User: The target is a bacterial DNA-binding transcriptional regulator of the XRE family.

Target sequence: MDSLSDRLKKSRISVGLNQTELGKIIGVGKTTISMYETGNSTPSDEIKLKIAEYFNVSVDYLLGKTDIKNH

Starting minibinder: MDEEARAAVEAVLVIVRFGRDSYPNNPEKRRKFALTTAYFKVSDMIKAAKTKEDRGEAYAILRDAFVNEGGLSEAEALEVLAAGAD

Expert: The structures, and whether binding rises or falls, are computed predictions that no measurement confirms.

User: What does T37V/F40L/K41R do to the binder?

Expert: Binder Thr37 touches target Leu17 and hydrogen-bonds to Tyr54. Phe40 lies against target Glu21, Lys24 and Ile25, while Lys41 bonds to the target's Gly16 backbone and pairs with Glu21. The mutant is expected to reduce affinity, so the start remains the incumbent. No reliable bound structure emerges, but losing a hydroxyl and a broad ring may contribute.

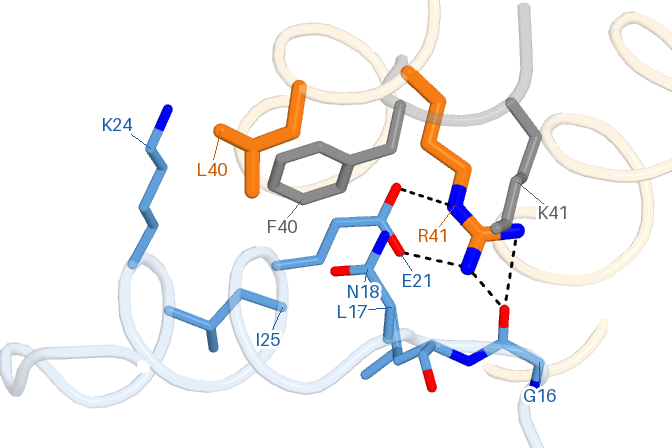
F40L and K41R near target Gly16, Glu21, Lys24 and Ile25, with old side chains gray, new ones orange and target residues blue. Each close-up shows one of several predicted models, with close polar atoms joined by dashes; a bond that most other predictions lack is treated as absent in the text.

User: What about F18L/Y23L/F33Y?

Expert: Binder Phe18 and Phe33 both touch target Val15, and Phe33 also meets target Tyr54. Tyr23 hydrogen-bonds to the target's Tyr54 backbone and rests on Asn56. These replacements are predicted to diminish binding sharply. The mutant's placement is uncertain, and no single replacement can be blamed.

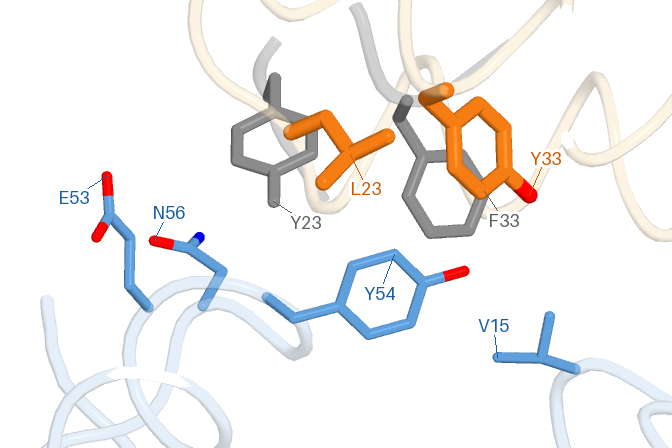
Y23L and F33Y, overlaid on the incumbent's pose, near target Val15, Tyr54 and Asn56.

User: And Y23I/T37Y/K41N?

Expert: All three original side chains donate or share hydrogen bonds, with target Tyr54 or Gly16, and Lys41 adds its salt bridge. The combination is predicted to be very harmful. It yields no dependable geometry, though removing the charge and enlarging position 37 could both spoil the fit.

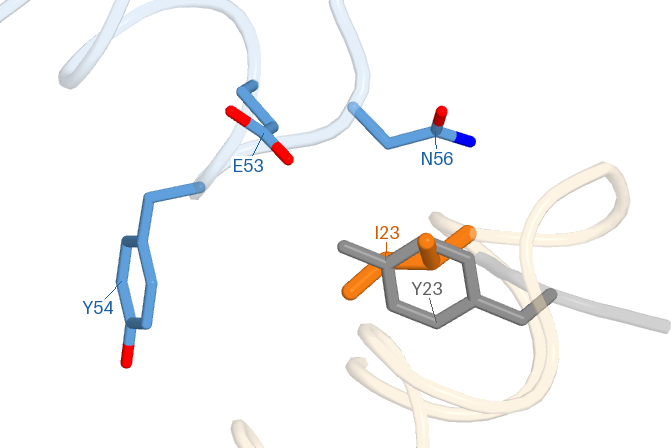
Y23I, overlaid on the incumbent's pose, near target Glu53, Tyr54 and Asn56.

User: How does I15V/A34L fare?

Expert: Binder Ile15 only grazes target Val15, and binder Ala34 has no lasting target contact. The pair is expected to enhance affinity and becomes the incumbent. The binder's new Val15 sits against target Val15, Leu34 makes no steady contact, and binder Asp44 comes near the like-charged target Glu21. The helices may settle more snugly, but neither replacement can be credited alone.

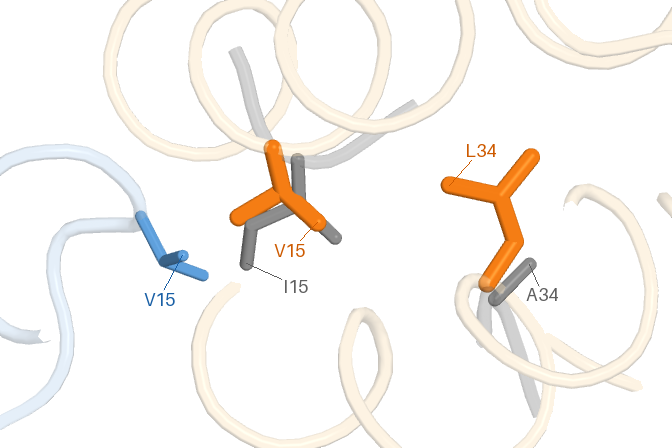
I15V and A34L with target Val15.

User: What happens with Y23M?

Expert: Binder Tyr23 touches target Asn56 and bonds to the Tyr54 backbone. Methionine is predicted to boost binding greatly and is carried forward. Met23 gives up the hydrogen bond but still meets Asn56, while binder Lys29 gains packing, a backbone hydrogen bond and a salt bridge with target Glu53. The flexible, unbranched side chain plausibly makes room for that lysine.

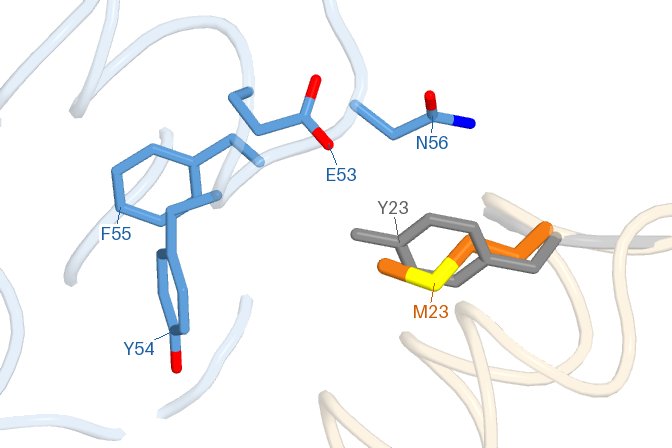
Y23M beside target Glu53, Tyr54, Phe55 and Asn56.

User: And F18I?

Expert: In the incumbent, binder Phe18 nestles against target Ser14, Val15 and Phe55. Isoleucine is expected to reduce affinity substantially. It keeps only the Val15 contact, suggesting that a shorter, branched side chain cannot span the patch the ring covers.

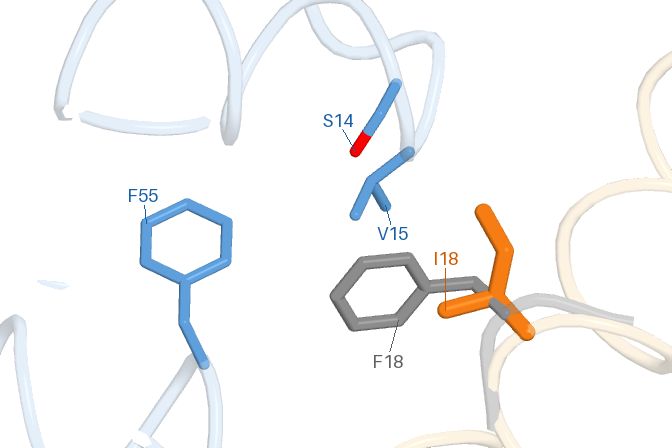
F18I beside target Ser14, Val15 and Phe55.

User: What does E4K/P24A/Y39P do?

Expert: Binder Glu4 in the first helix, Pro24 in the loop and Tyr39 in the second helix all lack steady target contacts. The mutant is predicted to be very harmful. The new residues also lack them, but binder Phe18 loses target Phe55. That suggests an indirect effect, whose source the contacts do not reveal.

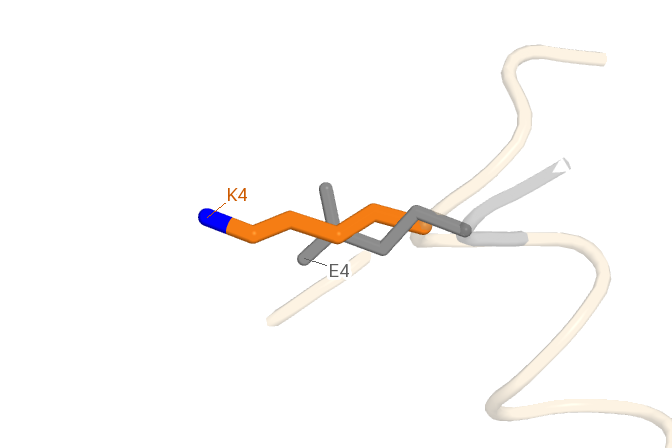
E4K, with no target residue close enough to draw.

User: How about F33K?

Expert: Binder Phe33, on the second helix, lies against target Val15 and Tyr54. Lysine is predicted to diminish binding severely. No trustworthy pose results, probably because a charged group is a poor substitute for a ring on this hydrophobic surface.

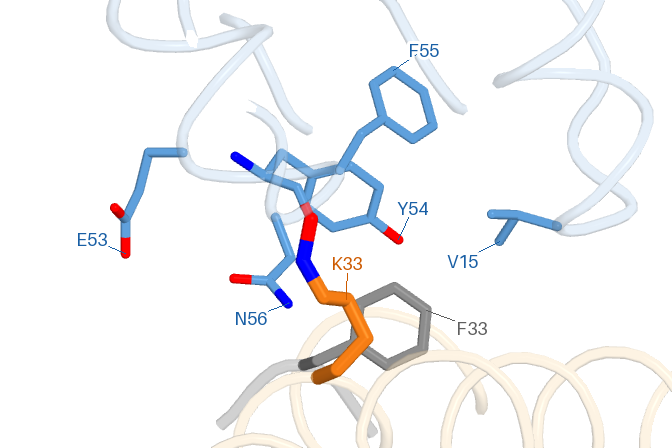
F33K near target Val15, Tyr54 and Phe55.

User: What does E4K do alone?

Expert: Binder Glu4 has no regular partner on the target. The replacement is predicted to be harmless, with no clear gain, so the incumbent stays. Lys4 finds no partner either, which may be why reversing the charge matters little.

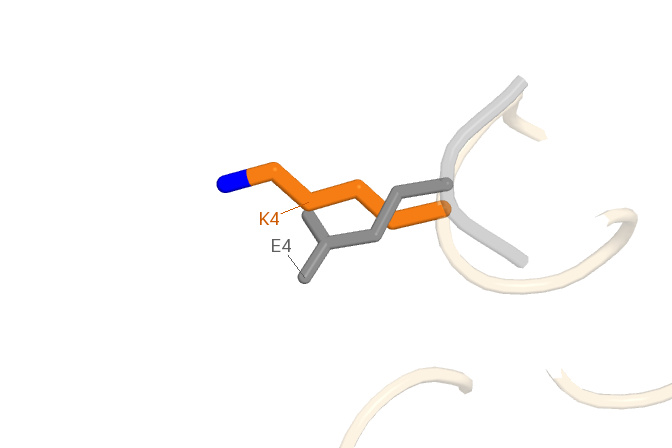
E4K, with no target residue within drawing range.

User: And P24A alone?

Expert: Binder Pro24 follows Met23 in the loop without engaging the target. Alanine is expected to leave affinity about the same and is not kept. It makes no lasting contact either. The earlier triple mutant's loss therefore seems to involve Y39P in that setting, or an interplay among the replacements.

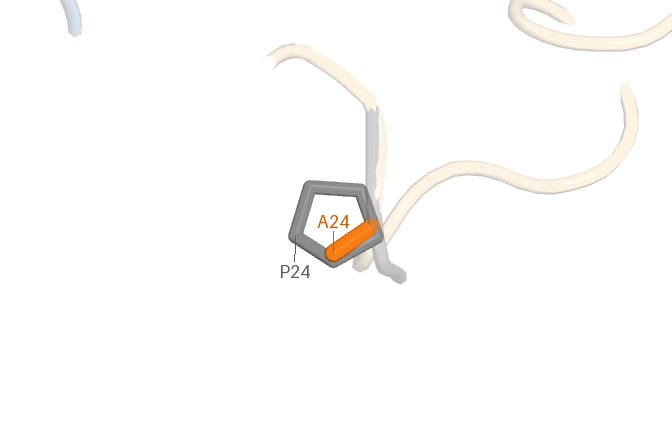
P24A, with no target residue near enough to show.

User: What about V14R/V15L/I46A?

Expert: Binder Val14 brushes target Ser14 and Val15, binder Val15 rests on target Val15, and binder Ile46 has no steady contact. This mutant is expected to reduce affinity greatly. Arg14 skims target Ile13, Ser14 and Val15, Leu15 keeps its predecessor's contact, and Ala46 gains none. Such similar contacts do not explain the loss, though the binder's internal packing might suffer.

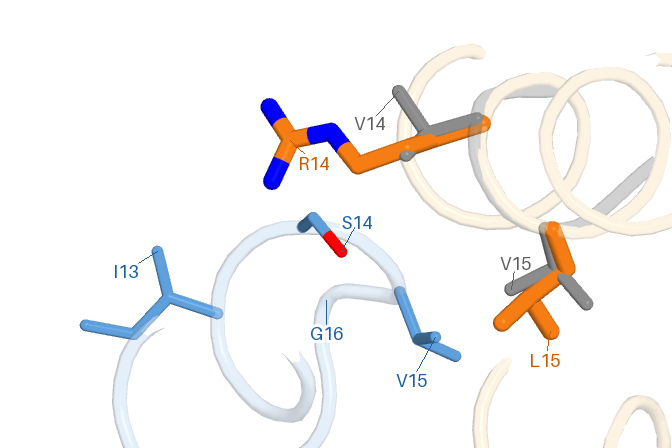
V14R and V15L near target Ile13, Ser14, Val15 and Gly16.

User: How does S22L/T36M compare?

Expert: Binder Ser22 hydrogen-bonds through its backbone to target Asn56, and Thr36 lightly touches target Ile25 and Tyr54. The pair is predicted to be strongly harmful. Leu22 keeps the backbone bond and Met36 presses on Tyr54, but binder Lys29 loses its salt bridge to target Glu53. That loss may outweigh the added packing.

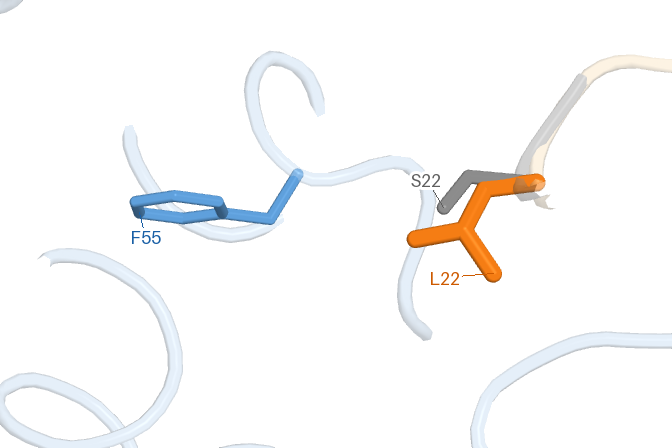
S22L near target Phe55.

User: And T37E/F40H/K41F?

Expert: Binder Thr37 bonds to target Tyr54, Phe40 covers target Glu21, Lys24 and Ile25, and Lys41 holds target Gly16 and Glu21. The replacements are predicted to diminish binding steeply, and the binder cannot be placed with confidence. Adding an acid while removing a positive charge probably suits the surroundings of Glu21 poorly.

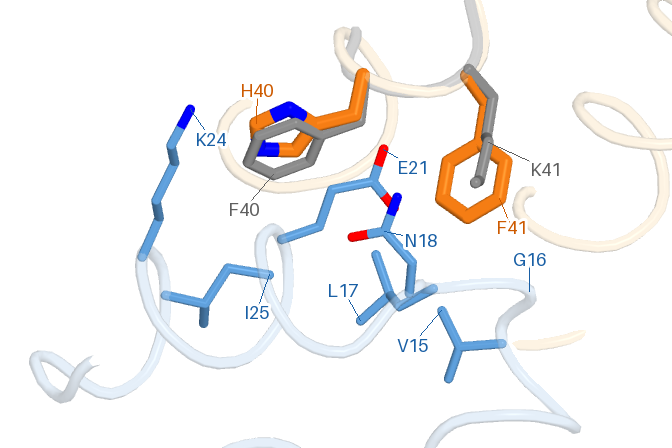
F40H and K41F, overlaid on the incumbent's pose, near target Gly16, Glu21, Lys24 and Ile25.

User: What about T37L/F40H?

Expert: This alters the same binder contacts with target Tyr54 and the Ile25 patch, while retaining Lys41. It is expected to reduce affinity markedly, with no reliable pose. Leucine cannot make threonine's hydrogen bond, and histidine is smaller and more polar than phenylalanine, so either could contribute.

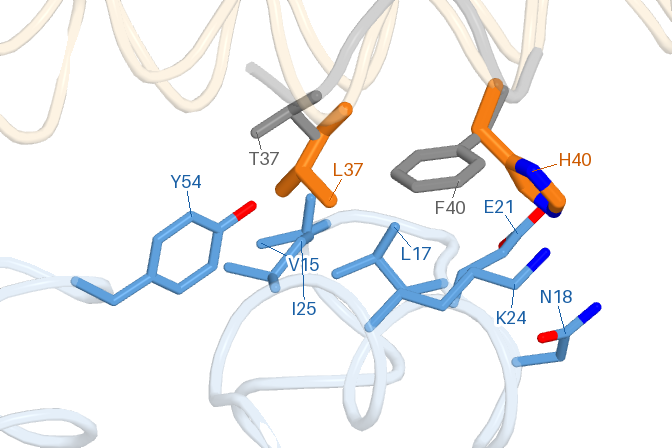
T37L and F40H, overlaid on the incumbent's pose, near target Leu17, Glu21, Ile25 and Tyr54.

User: What does F18R/K41F do?

Expert: Binder Phe18 covers target Ser14, Val15 and Phe55, while Lys41 engages target Gly16 and Glu21. The mutant is predicted to be very harmful. Its pose is unresolved, but the chemistry looks mismatched twice, with a charge facing a largely nonpolar patch and a ring replacing a salt bridge partner.

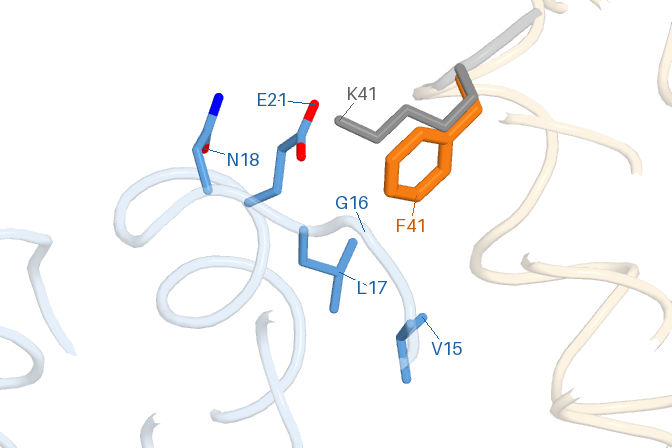
K41F, overlaid on the incumbent's pose, near target Gly16, Leu17 and Glu21.

User: And F18L/K29L?

Expert: Binder Phe18 occupies that same patch, and Lys29 packs and hydrogen-bonds with target Glu53 and Asn56, also pairing with the charge of Glu53. Two leucines are predicted to diminish binding heavily. No convincing complex emerges. Leucine cannot supply lysine's polar bonds, and at position 18 it may fall short as isoleucine does.

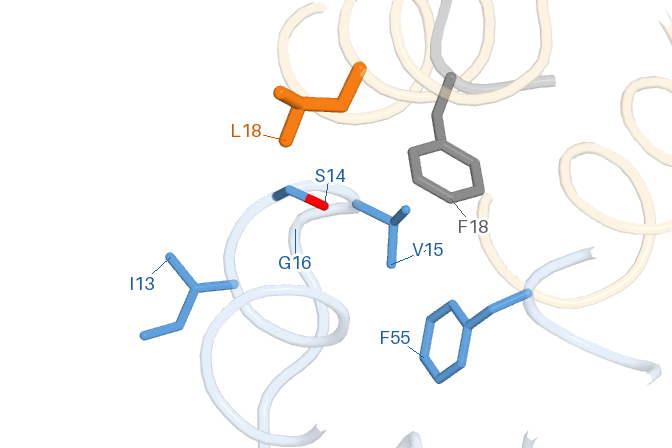
F18L near target Ser14, Val15 and Phe55.

User: How about S22N/T36I/Y39P?

Expert: Binder Ser22 makes its backbone bond to target Asn56, Thr36 grazes target Ile25 and Tyr54, and Tyr39 has no steady contact. The mutant is predicted to be helpful and becomes the incumbent. Asn22 preserves the bond, Ile36 settles against Ile25, and Pro39 gains no contact. The new hydrophobic packing may help, though no replacement is isolated. Proline often disrupts helices, yet appears tolerated in this combination.

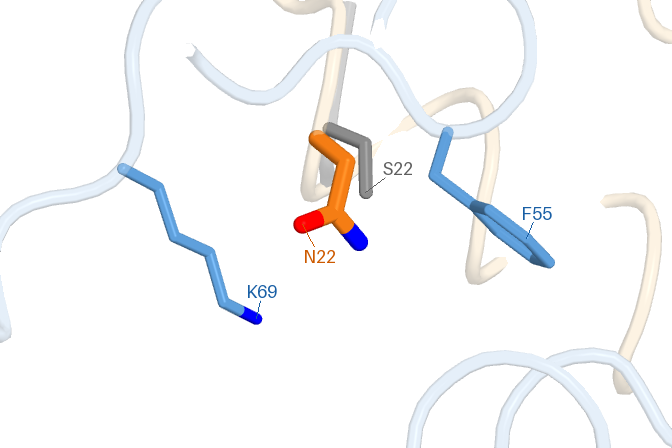
S22N near target Phe55 and Lys69.

User: Which design is best overall?

Expert: The one carrying I15V/S22N/Y23M/A34L/T36I/Y39P, a set expected to enhance affinity greatly over the start, with a confidently modelled interface.

Its sequence: MDEEARAAVEAVLVVVRFGRDNMPNNPEKRRKFLLITAPFKVSDMIKAAKTKEDRGEAYAILRDAFVNEGGLSEAEALEVLAAGAD

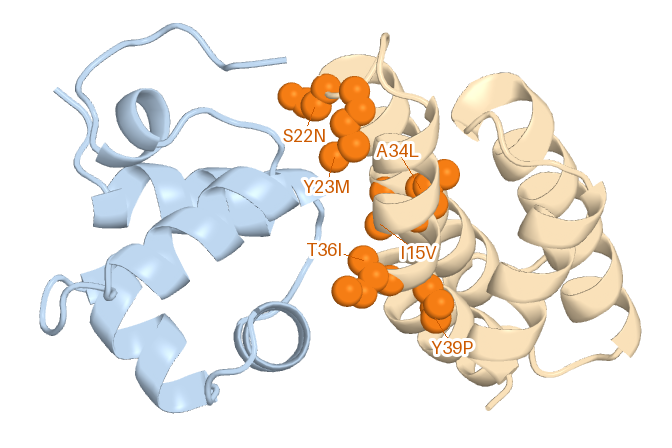
The final complex, with the target pale blue, the binder pale orange and side chains that differ from the start as orange spheres.

User: What does this target want from a binder?

Expert: The predictions favor aromatic rings at binder positions 18 and 33, covering target Val15, Tyr54 and Phe55. They also favor flexible methionine at 23 against target Asn56, with binder Lys29 reaching target Glu53. Single replacements directly support the choices at 18, 23 and 33.

Evidence elsewhere comes from combined replacements. It favors a small hydroxyl side chain at 37 for target Tyr54, phenylalanine at 40 across target Glu21, Lys24 and Ile25, and lysine at 41 for target Gly16 and Glu21. Branched hydrophobic residues at 15 and 36 add packing on target Val15 and Ile25, while position 22 bonds to target Asn56 through its backbone.

The predictions disfavor shrinking the rings or replacing them with charges, and giving up the polar bonds at 29, 37 and 41. They also favor judging replacements in context, since even positions without target contacts can shift the modelled interface.